The target is a protein annotated as troponin I, from the Phaseoleae, and its sequence here may be just one domain. The site is almost entirely helical, with leucines, isoleucines, phenylalanines and methionines set among many charged side chains. Our binder is a miniprotein of 79 residues with three helices.

Target sequence: MFTKRVRPVVKTHKLVRQGTLKKKKNMVKKLKELKVIEWAQEEQRRMEIREERRVEEMIKEAKKELRMLKEKNRMKELFLDVLQVHHETGHFPNNLKDLTKKELKGLLNLIDLKMKTIRDQMDGLKIDEAPVAKEGQDYY

Starting binder: MSISEDSLESLFSIIIKSAERRAKFDDDDDDDRWYAYVLFMLELLILFVSEYLKSKGVDSDDYKKSYLKWVFADLDDDN

A model of the two together, with the target as the first chain:
Amino acid sequence: MFTKRVRPVVKTHKLVRQGTLKKKKNMVKKLKELKVIEWAQEEQRRMEIREERRVEEMIKEAKKELRMLKEKNRMKELFLDVLQVHHETGHFPNNLKDLTKKELKGLLNLIDLKMKTIRDQMDGLKIDEAPVAKEGQDYY
Amino acid sequence: MSISEDSLESLFSIIIKSAERRAKFDDDDDDDRWYAYVLFMLELLILFVSEYLKSKGVDSDDYKKSYLKWVFADLDDDN
């Protein structure tokens, strides 16, 4: 029995070069895909940083606004207390002497605002037209 | 009466002139001067509000409620 000889198909130099070019094309395609993934990951990270920065600025501005509202409310409460004590006793409370210049200026601003409001009511409305407080509105 | 209205206008003129004098203050002025000016302005405001409420016929028994409500009614404005 003689042996069979099977000859595989011999690749030419041209076929070997085509195989090498296909490997290079696949490598370039994979590198492009990895660059897209890397770019998307960097873009997500940049968006997260911008979002964190924006939230920090919103918190900072909210804290600033809260401090201003608290001080405005404190000055209004002090102003009312001063007027109430004077109405009840004929004297201003002694704690006015302990106020800082900033607090004294705050009171002056409230005084000016109220005087302007009275002036506007006198100029824009007859004196016989009572303020809301006199008419007994649902203000209570 | 027109006399009550003339009194209110005179008080307002004094308040305006007092505001002009305040514009000459600076942060280096004596604390006692600032305090005295605040007391003066508070007294003028109280007198002005009292005269205004009298001109509207506010009864003395209702004076406290109307006074405090009227003072606070406009302090909630944004400006």
């Amino acid at each position: 029995m003689f042996t069979k000889r099977v000859r595989p198909v011999v690749k030419t130099h041209k076929l070997v070069r085509q195989g090498t070019l296909k490997k290079k094309k696949n490598m370039v395609k994979k590198l492009k895909e990895l660059k897209v993934i890397e770019w998307a990951q960097e873009e997500q990270r940049r968006m997260e940083i911008r979002e964190e920065r924006r939230v920090e600025e919103m918190i900072k501005e909210a804290k600033k606004e809260l401090r201003m509202l608290k001080e405005k409310n404190r000055m209004k409460e002090l102003f009312l207390d001063v007027l109430q004590v004077h109405h009840e006793t004929g004297h201003f409370p002694n704690n006015l002497k302990d106020l800082t210049k900033k607090e004294l200026k705050g009171l002056l601003n409230l005084i000016d605002l109220k005087m302007k409001t009275i002036r506007d009511q006198m100029d824009g409305l007859k004196i016989d037209e009572a303020p809301v407080a006199k008419e007994g509105q649902d203000y209570y | 009466m027109s006399i009550s209205e003339d009194s209110l206008e005179s008080l307002f003129s004094i308040i305006i002139k007092s505001a002009e004098r305040r514009a000459k203050f600076d942060d280096d002025d004596d604390d006692d001067r600032w305090y005295a000016y605040v007391l003066f302005m508070l007294e003028l405001l109280i007198l002005f509000v009292s005269e205004y409420l009298k001109s509207k016929g506010v009864d003395s028994d209702d004076y406290k409620k109307s006074y405090l409500k009227w003072v606070f009614a406009d302090l909630d404005d944004d400006n």

Every structure and every verdict here comes from computation, and none from a measurement of affinity.

At the start, the binder's second helix runs along a hydrophobic stretch of the target that includes Phe79, Phe92, Leu108 and Ile111. The first helix reaches the target's Met115, Arg119 and Met122, while the third meets His87 and Lys114. We compare each variant with the best design so far, beginning with this one.

## Position 46

We change the binder's isoleucine 46 to leucine, and the prediction is about level. Either side chain sits on the second helix against the target's Leu83, His86 and Phe92. The two are equal in size and differ in branching, which this patch seems to tolerate. We stay with the starting design.

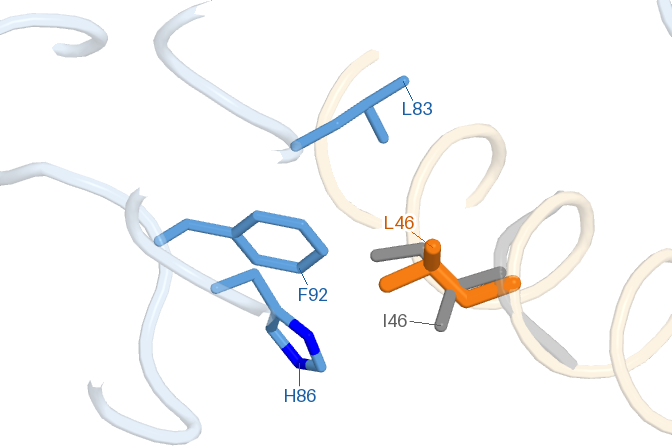
Isoleucine 46 to leucine beside Leu83, His86 and Phe92, with the old side chain in gray, the new one in orange and target residues in blue. Each close-up shows one of several predicted models, with close polar atoms joined by dashes; a bond that most other predictions lack is treated as absent in the text.

## Position 69

Changing lysine 69 to serine leaves predicted binding essentially unchanged. Neither residue makes a lasting contact with the target from this spot on the third helix, so the lost charge probably matters little. The neighboring binder residue Trp70 picks up the target's Thr117, but we keep the lysine.

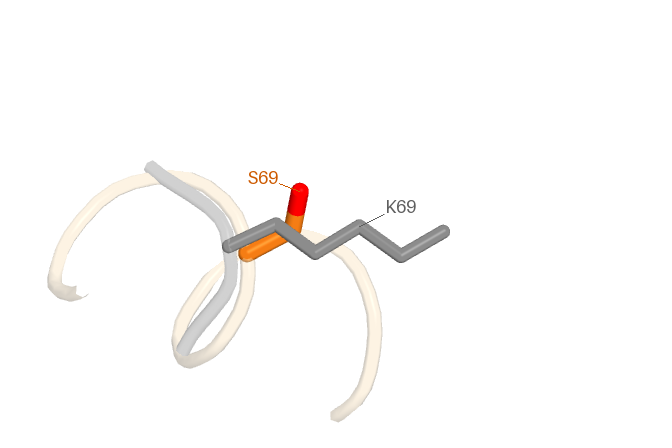
Lysine 69 to serine, with the old binder laid onto the new pose and no target residue close enough to draw.

## Position 34

With tryptophan 34 changed to glutamine, the variant is expected to be a weaker binder. The tryptophan, on the second helix, lies against the target's Lys101, Lys105 and Leu108. With glutamine, the model cannot place the binder reliably. A broad ring can cover both a leucine and the greasy stems of lysines, and a smaller polar amide probably cannot. Tryptophan stays.

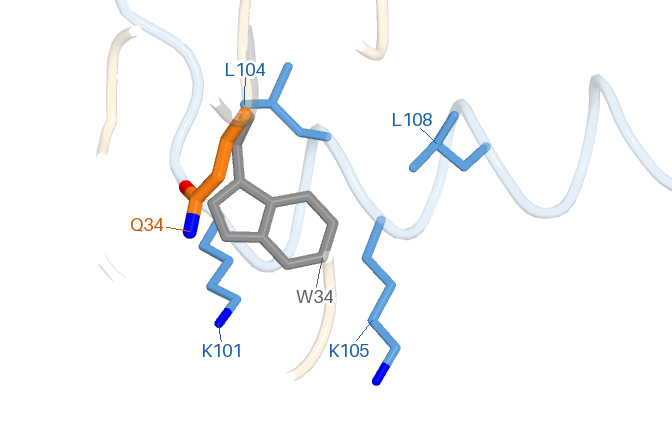
Tryptophan 34 to glutamine, with the target's Lys101, Leu104, Lys105 and Leu108.

## Position 5

Next is glutamate 5 to leucine, which comes out behind in the prediction. The glutamate, early in the first helix, has no consistent partner on the target, yet the leucine variant has no dependable binding arrangement. The contacts do not explain this, and we drop the edit.

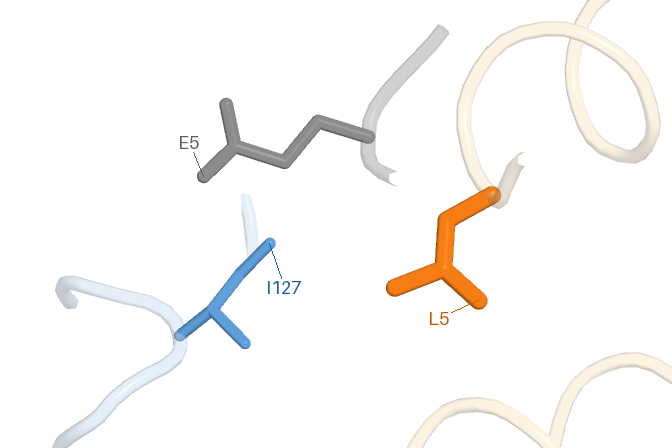
Glutamate 5 to leucine near the target's Ile127, with the variant laid onto the earlier design's pose.

## Positions 16 and 52

Two edits come together here, isoleucine 16 to asparagine and tyrosine 52 to leucine, and the variant is predicted to bind better. Position 16, on the first helix, stays clear of the target with either residue. On the second helix, Tyr52 touches only the target's Met122, whereas Leu52 also reaches Ile118 and Gln121. A compact aliphatic side chain may nestle more easily here, though neither edit is tested alone, so we cannot assign the credit. Both are carried forward.

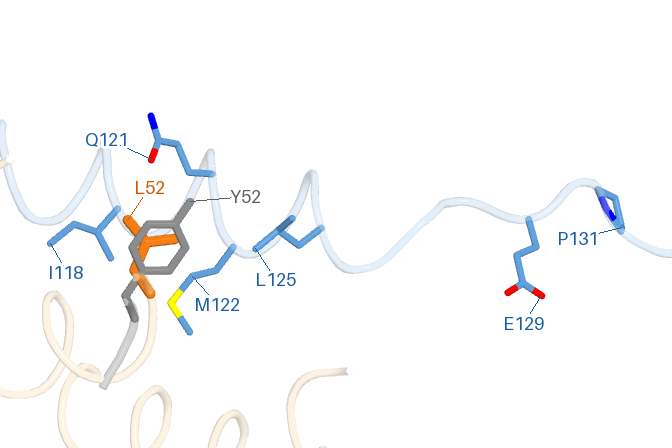
Tyrosine 52 to leucine, among target residues including Ile118, Gln121, Met122 and Leu125.

## Position 18

Serine 18 to phenylalanine makes the variant far less likely to bind, by the model. The serine, on the first helix, holds no regular contact with the target, and with phenylalanine the binder's placement becomes uncertain. No lost contact accounts for so large a drop. We keep the serine.

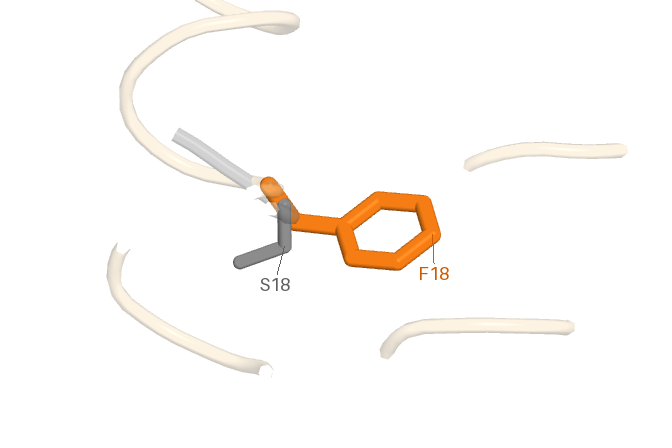
Serine 18 to phenylalanine, with no target residue near enough to draw.

## Position 64

Now we change lysine 64 to aspartate, and this comes out ahead in the prediction. The lysine, on the third helix, simply rests against the target's His87. Aspartate keeps that contact and adds a hydrogen bond to it. A carboxylate is a natural partner for a histidine ring, which plausibly explains the gain. Elsewhere, the binder's Lys56 reaches the target's Leu125, while its Ile15 loses Met115. This becomes the best design so far.

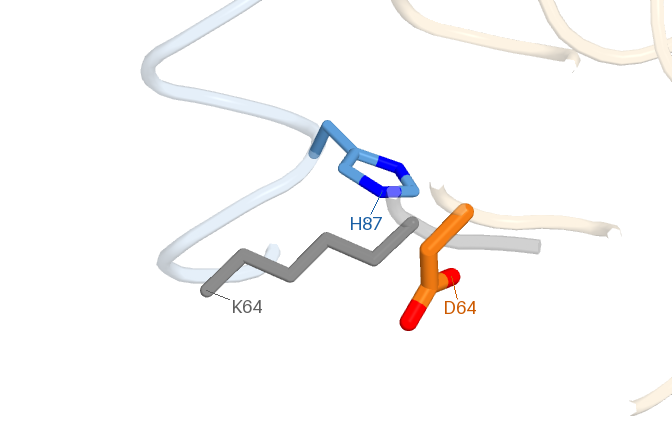
Lysine 64 to aspartate, beside the target's His87.

## Position 18, with Asp64

We try serine 18 to phenylalanine again, now with Asp64 in place, and the predicted outcome is roughly a tie. Neither side chain engages the target steadily. The earlier large drop does not recur, so it may reflect that background or the model's uncertainty, and it supports no general rule against a ring here. Serine remains.

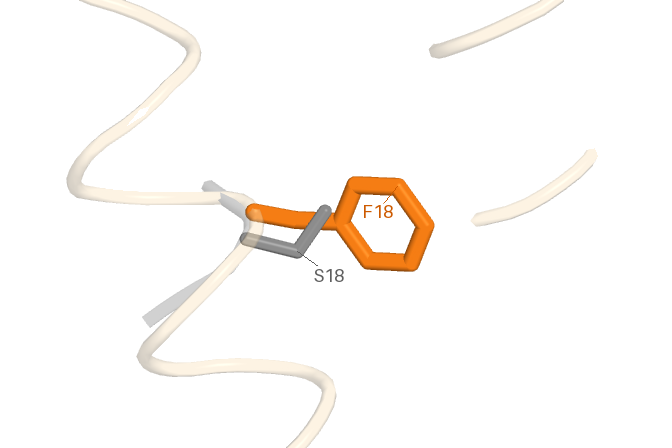
Serine 18 to phenylalanine in the Asp64 design, with no target residue within drawing range.

## Position 3

Isoleucine 3 to valine is expected to bind about as well as the best design so far. In this comparison neither residue, in the binder's opening loop, has a stable target contact, so trimming one carbon likely costs little. The binder's Ile15 regains the target's Met115, as it did in the previous variant, which suggests a contact that comes and goes easily. We leave the isoleucine.

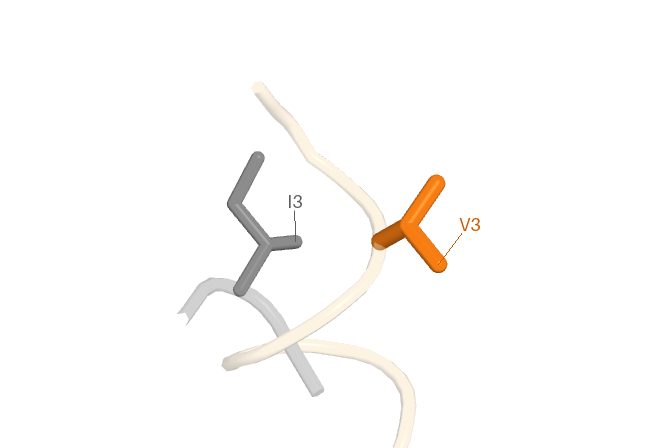
Isoleucine 3 to valine, with the old binder laid onto the new pose and no target residue close enough to show.

## Position 5, with Asp64

Changing glutamate 5 to arginine makes no real difference in the prediction. In the current design, the glutamate touches the target's Met122. Arginine instead lies along Lys126 and forms a salt bridge with Glu129. The target offers both charges nearby, which may be why either charge is acceptable here, while leucine fared worse on the starting design. The new salt bridge brings no predicted advantage, and glutamate stays.

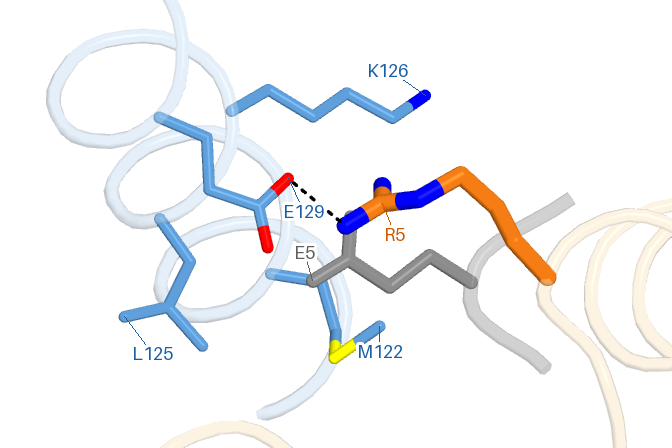
Glutamate 5 to arginine, with the target's Met122, Leu125, Lys126 and Glu129.

## Position 55

With serine 55 changed to threonine, the model finds binding about equally likely. The serine, on the second helix, touches the target's Met122, and threonine, with its extra methyl group, also meets Leu125. That addition is apparently too small to matter, and we do not adopt it.

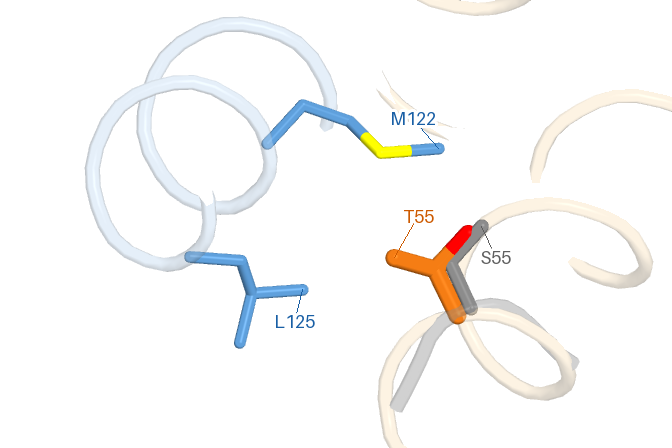
Serine 55 to threonine, next to the target's Met122 and Leu125.

## Position 75

Leucine 75 to phenylalanine also draws level in the prediction. From the loop after the third helix, leucine contacts the target's Lys76, Phe79 and Lys114. The ring keeps both lysines but trades Phe79 for Leu80 and Leu110. This looks like an even exchange of hydrophobic partners, and we keep leucine.

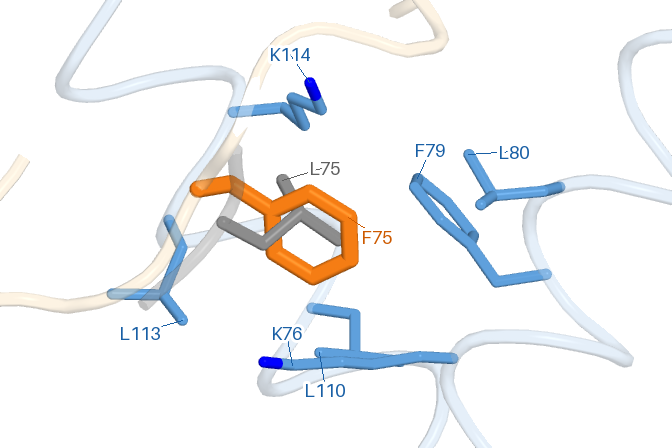
Leucine 75 to phenylalanine, among target residues including Lys76, Phe79, Leu80, Leu110 and Lys114.

## Position 39

For leucine 39 to phenylalanine, predicted binding is much the same. Both side chains lean from the second helix onto the target's Phe92. Two aromatic rings can pair well, but the larger residue finds no additional partner, and leucine seems to be enough. The design stays as it is.

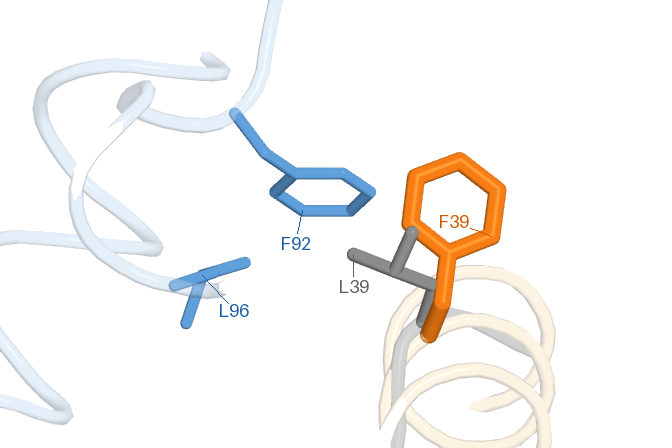
Leucine 39 to phenylalanine, with the target's Phe92 and Leu96.

## Positions 49 and 68

We combine valine 49 to glycine with leucine 68 to isoleucine, and the variant is predicted to bind worse. Position 49 only grazes the target's Ile118, before and after. On the third helix, Leu68 lies against the target's His87, a contact that isoleucine loses. Glycine also tends to destabilize helices, so it could loosen the second one. Either edit or both may be responsible, and neither is kept.

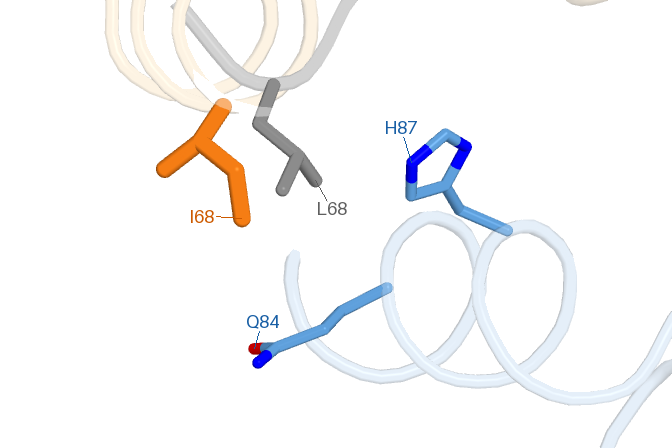
Leucine 68 to isoleucine, with the target's Gln84 and His87.

## Positions 3 and 43

Pairing isoleucine 3 to valine with glutamate 43 to isoleucine gives a variant expected to be a much weaker binder. Glu43, on the second helix, rests against the target's Phe92, and after the edits the model finds no trustworthy way to seat the binder. The valine alone was neutral in this same design, so suspicion falls on position 43. Perhaps glutamate's flexible stem fits against the ring, with its charge in water, where a branched isoleucine fits poorly. We discard both edits.

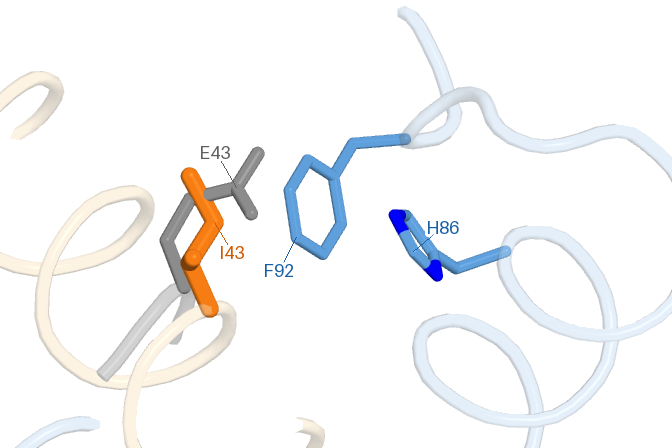
Glutamate 43 to isoleucine, with the target's His86 and Phe92.

## Position 12

Changing phenylalanine 12 to tyrosine makes the variant more likely to bind, by the model. The phenylalanine, on the first helix, contacts the target's Met115 and Arg119. Tyrosine stays against Arg119, leaves Met115 and hydrogen-bonds to Asp123. Its hydroxyl suits this charged surface and is a likely source of the gain. Meanwhile, the binder's Leu11 and Ile15 take up Met115, and its Glu5 forms a salt bridge with the target's Lys126, although Trp34 loses some contact. We carry the tyrosine forward.

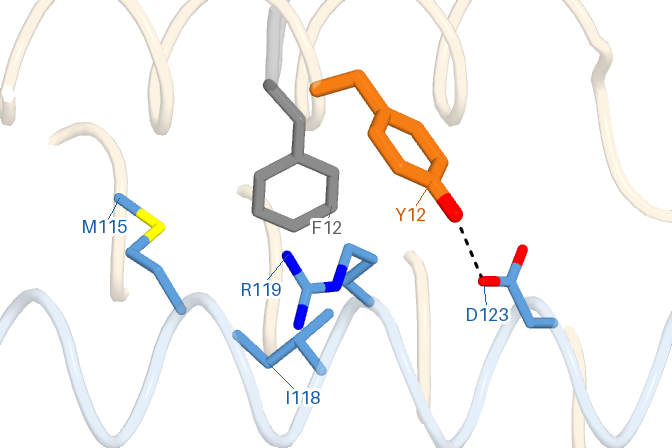
Phenylalanine 12 to tyrosine, with the target's Met115, Ile118, Arg119 and Asp123.

## Positions 26 and 67

Aspartate 26 to glutamate, together with tyrosine 67 to phenylalanine, comes out behind in the prediction. On the first helix, Glu26 preserves the aspartate's salt bridge to the target's Lys105 and adds a backbone hydrogen bond to Lys101. On the third, either ring at 67 touches the target's His87. Elsewhere, the binder's Phe25 loses its backbone bond to Lys101, and its Glu5 loses the bridge to Lys126. Those losses may contribute, but we cannot trace them to one edit. Neither is adopted.

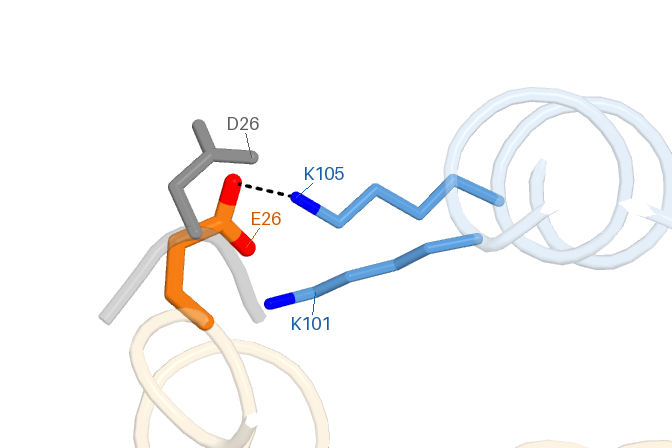
Aspartate 26 to glutamate, with the target's Lys101 and Lys105.

## The resulting design

The best design overall carries phenylalanine 12 to tyrosine, isoleucine 16 to asparagine, tyrosine 52 to leucine and lysine 64 to aspartate. It is predicted to bind far better than the start, and its modelled interface is confident.

Final binder: MSISEDSLESLYSIINKSAERRAKFDDDDDDDRWYAYVLFMLELLILFVSELLKSKGVDSDDYDKSYLKWVFADLDDDN

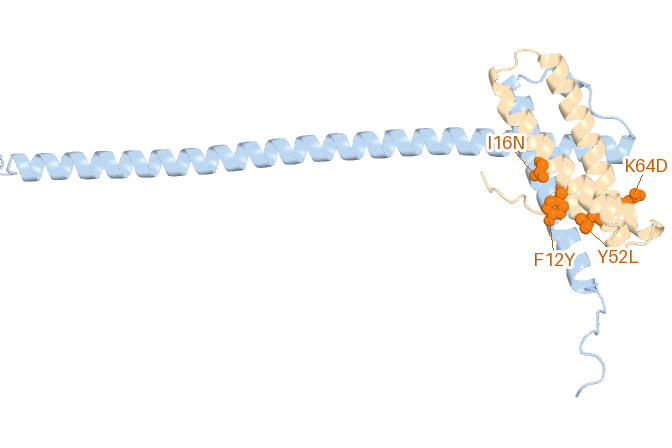
The whole final complex, with the target in pale blue, the binder in pale orange and the side chains that differ from the start as orange spheres.

## What this target wants

The predictions favor a hydrophobic face along the binder's second helix. Val38, Met41, Leu42, Leu45 and Ile46 cover the target's nonpolar stretch, including Phe79, Leu83, Phe92, Leu108 and Ile111, although of these binder positions only 46 was varied. At one end, the model prefers tryptophan to glutamine at 34, against the target's Leu108. At the other, it favors leucine at 52, against Ile118 and Met122, with the caveat that this edit arrived alongside Asn16. The binder's Trp70, also untested, lies against the target's Lys114 and Ile118.

Around that core, the clearest predicted gains come from side chains that keep an existing contact and add a hydrogen bond: aspartate at 64 for the target's His87, and tyrosine at 12 for its Asp123. The modelled interface also pairs the binder's Arg22 with the target's Asp112, and its Asp26 with Lys105. Position 5 accepts either charge.

Extra hydrophobic bulk at 39, 55 or 75 brings no predicted benefit. The predictions argue against glutamine at 34, leucine at 5 and probably isoleucine at 43, and against the pairs Gly49 with Ile68 and Glu26 with Phe67. They favor preserving the hydrophobic core and giving the polar residues at its edges well-placed hydrogen-bonding partners.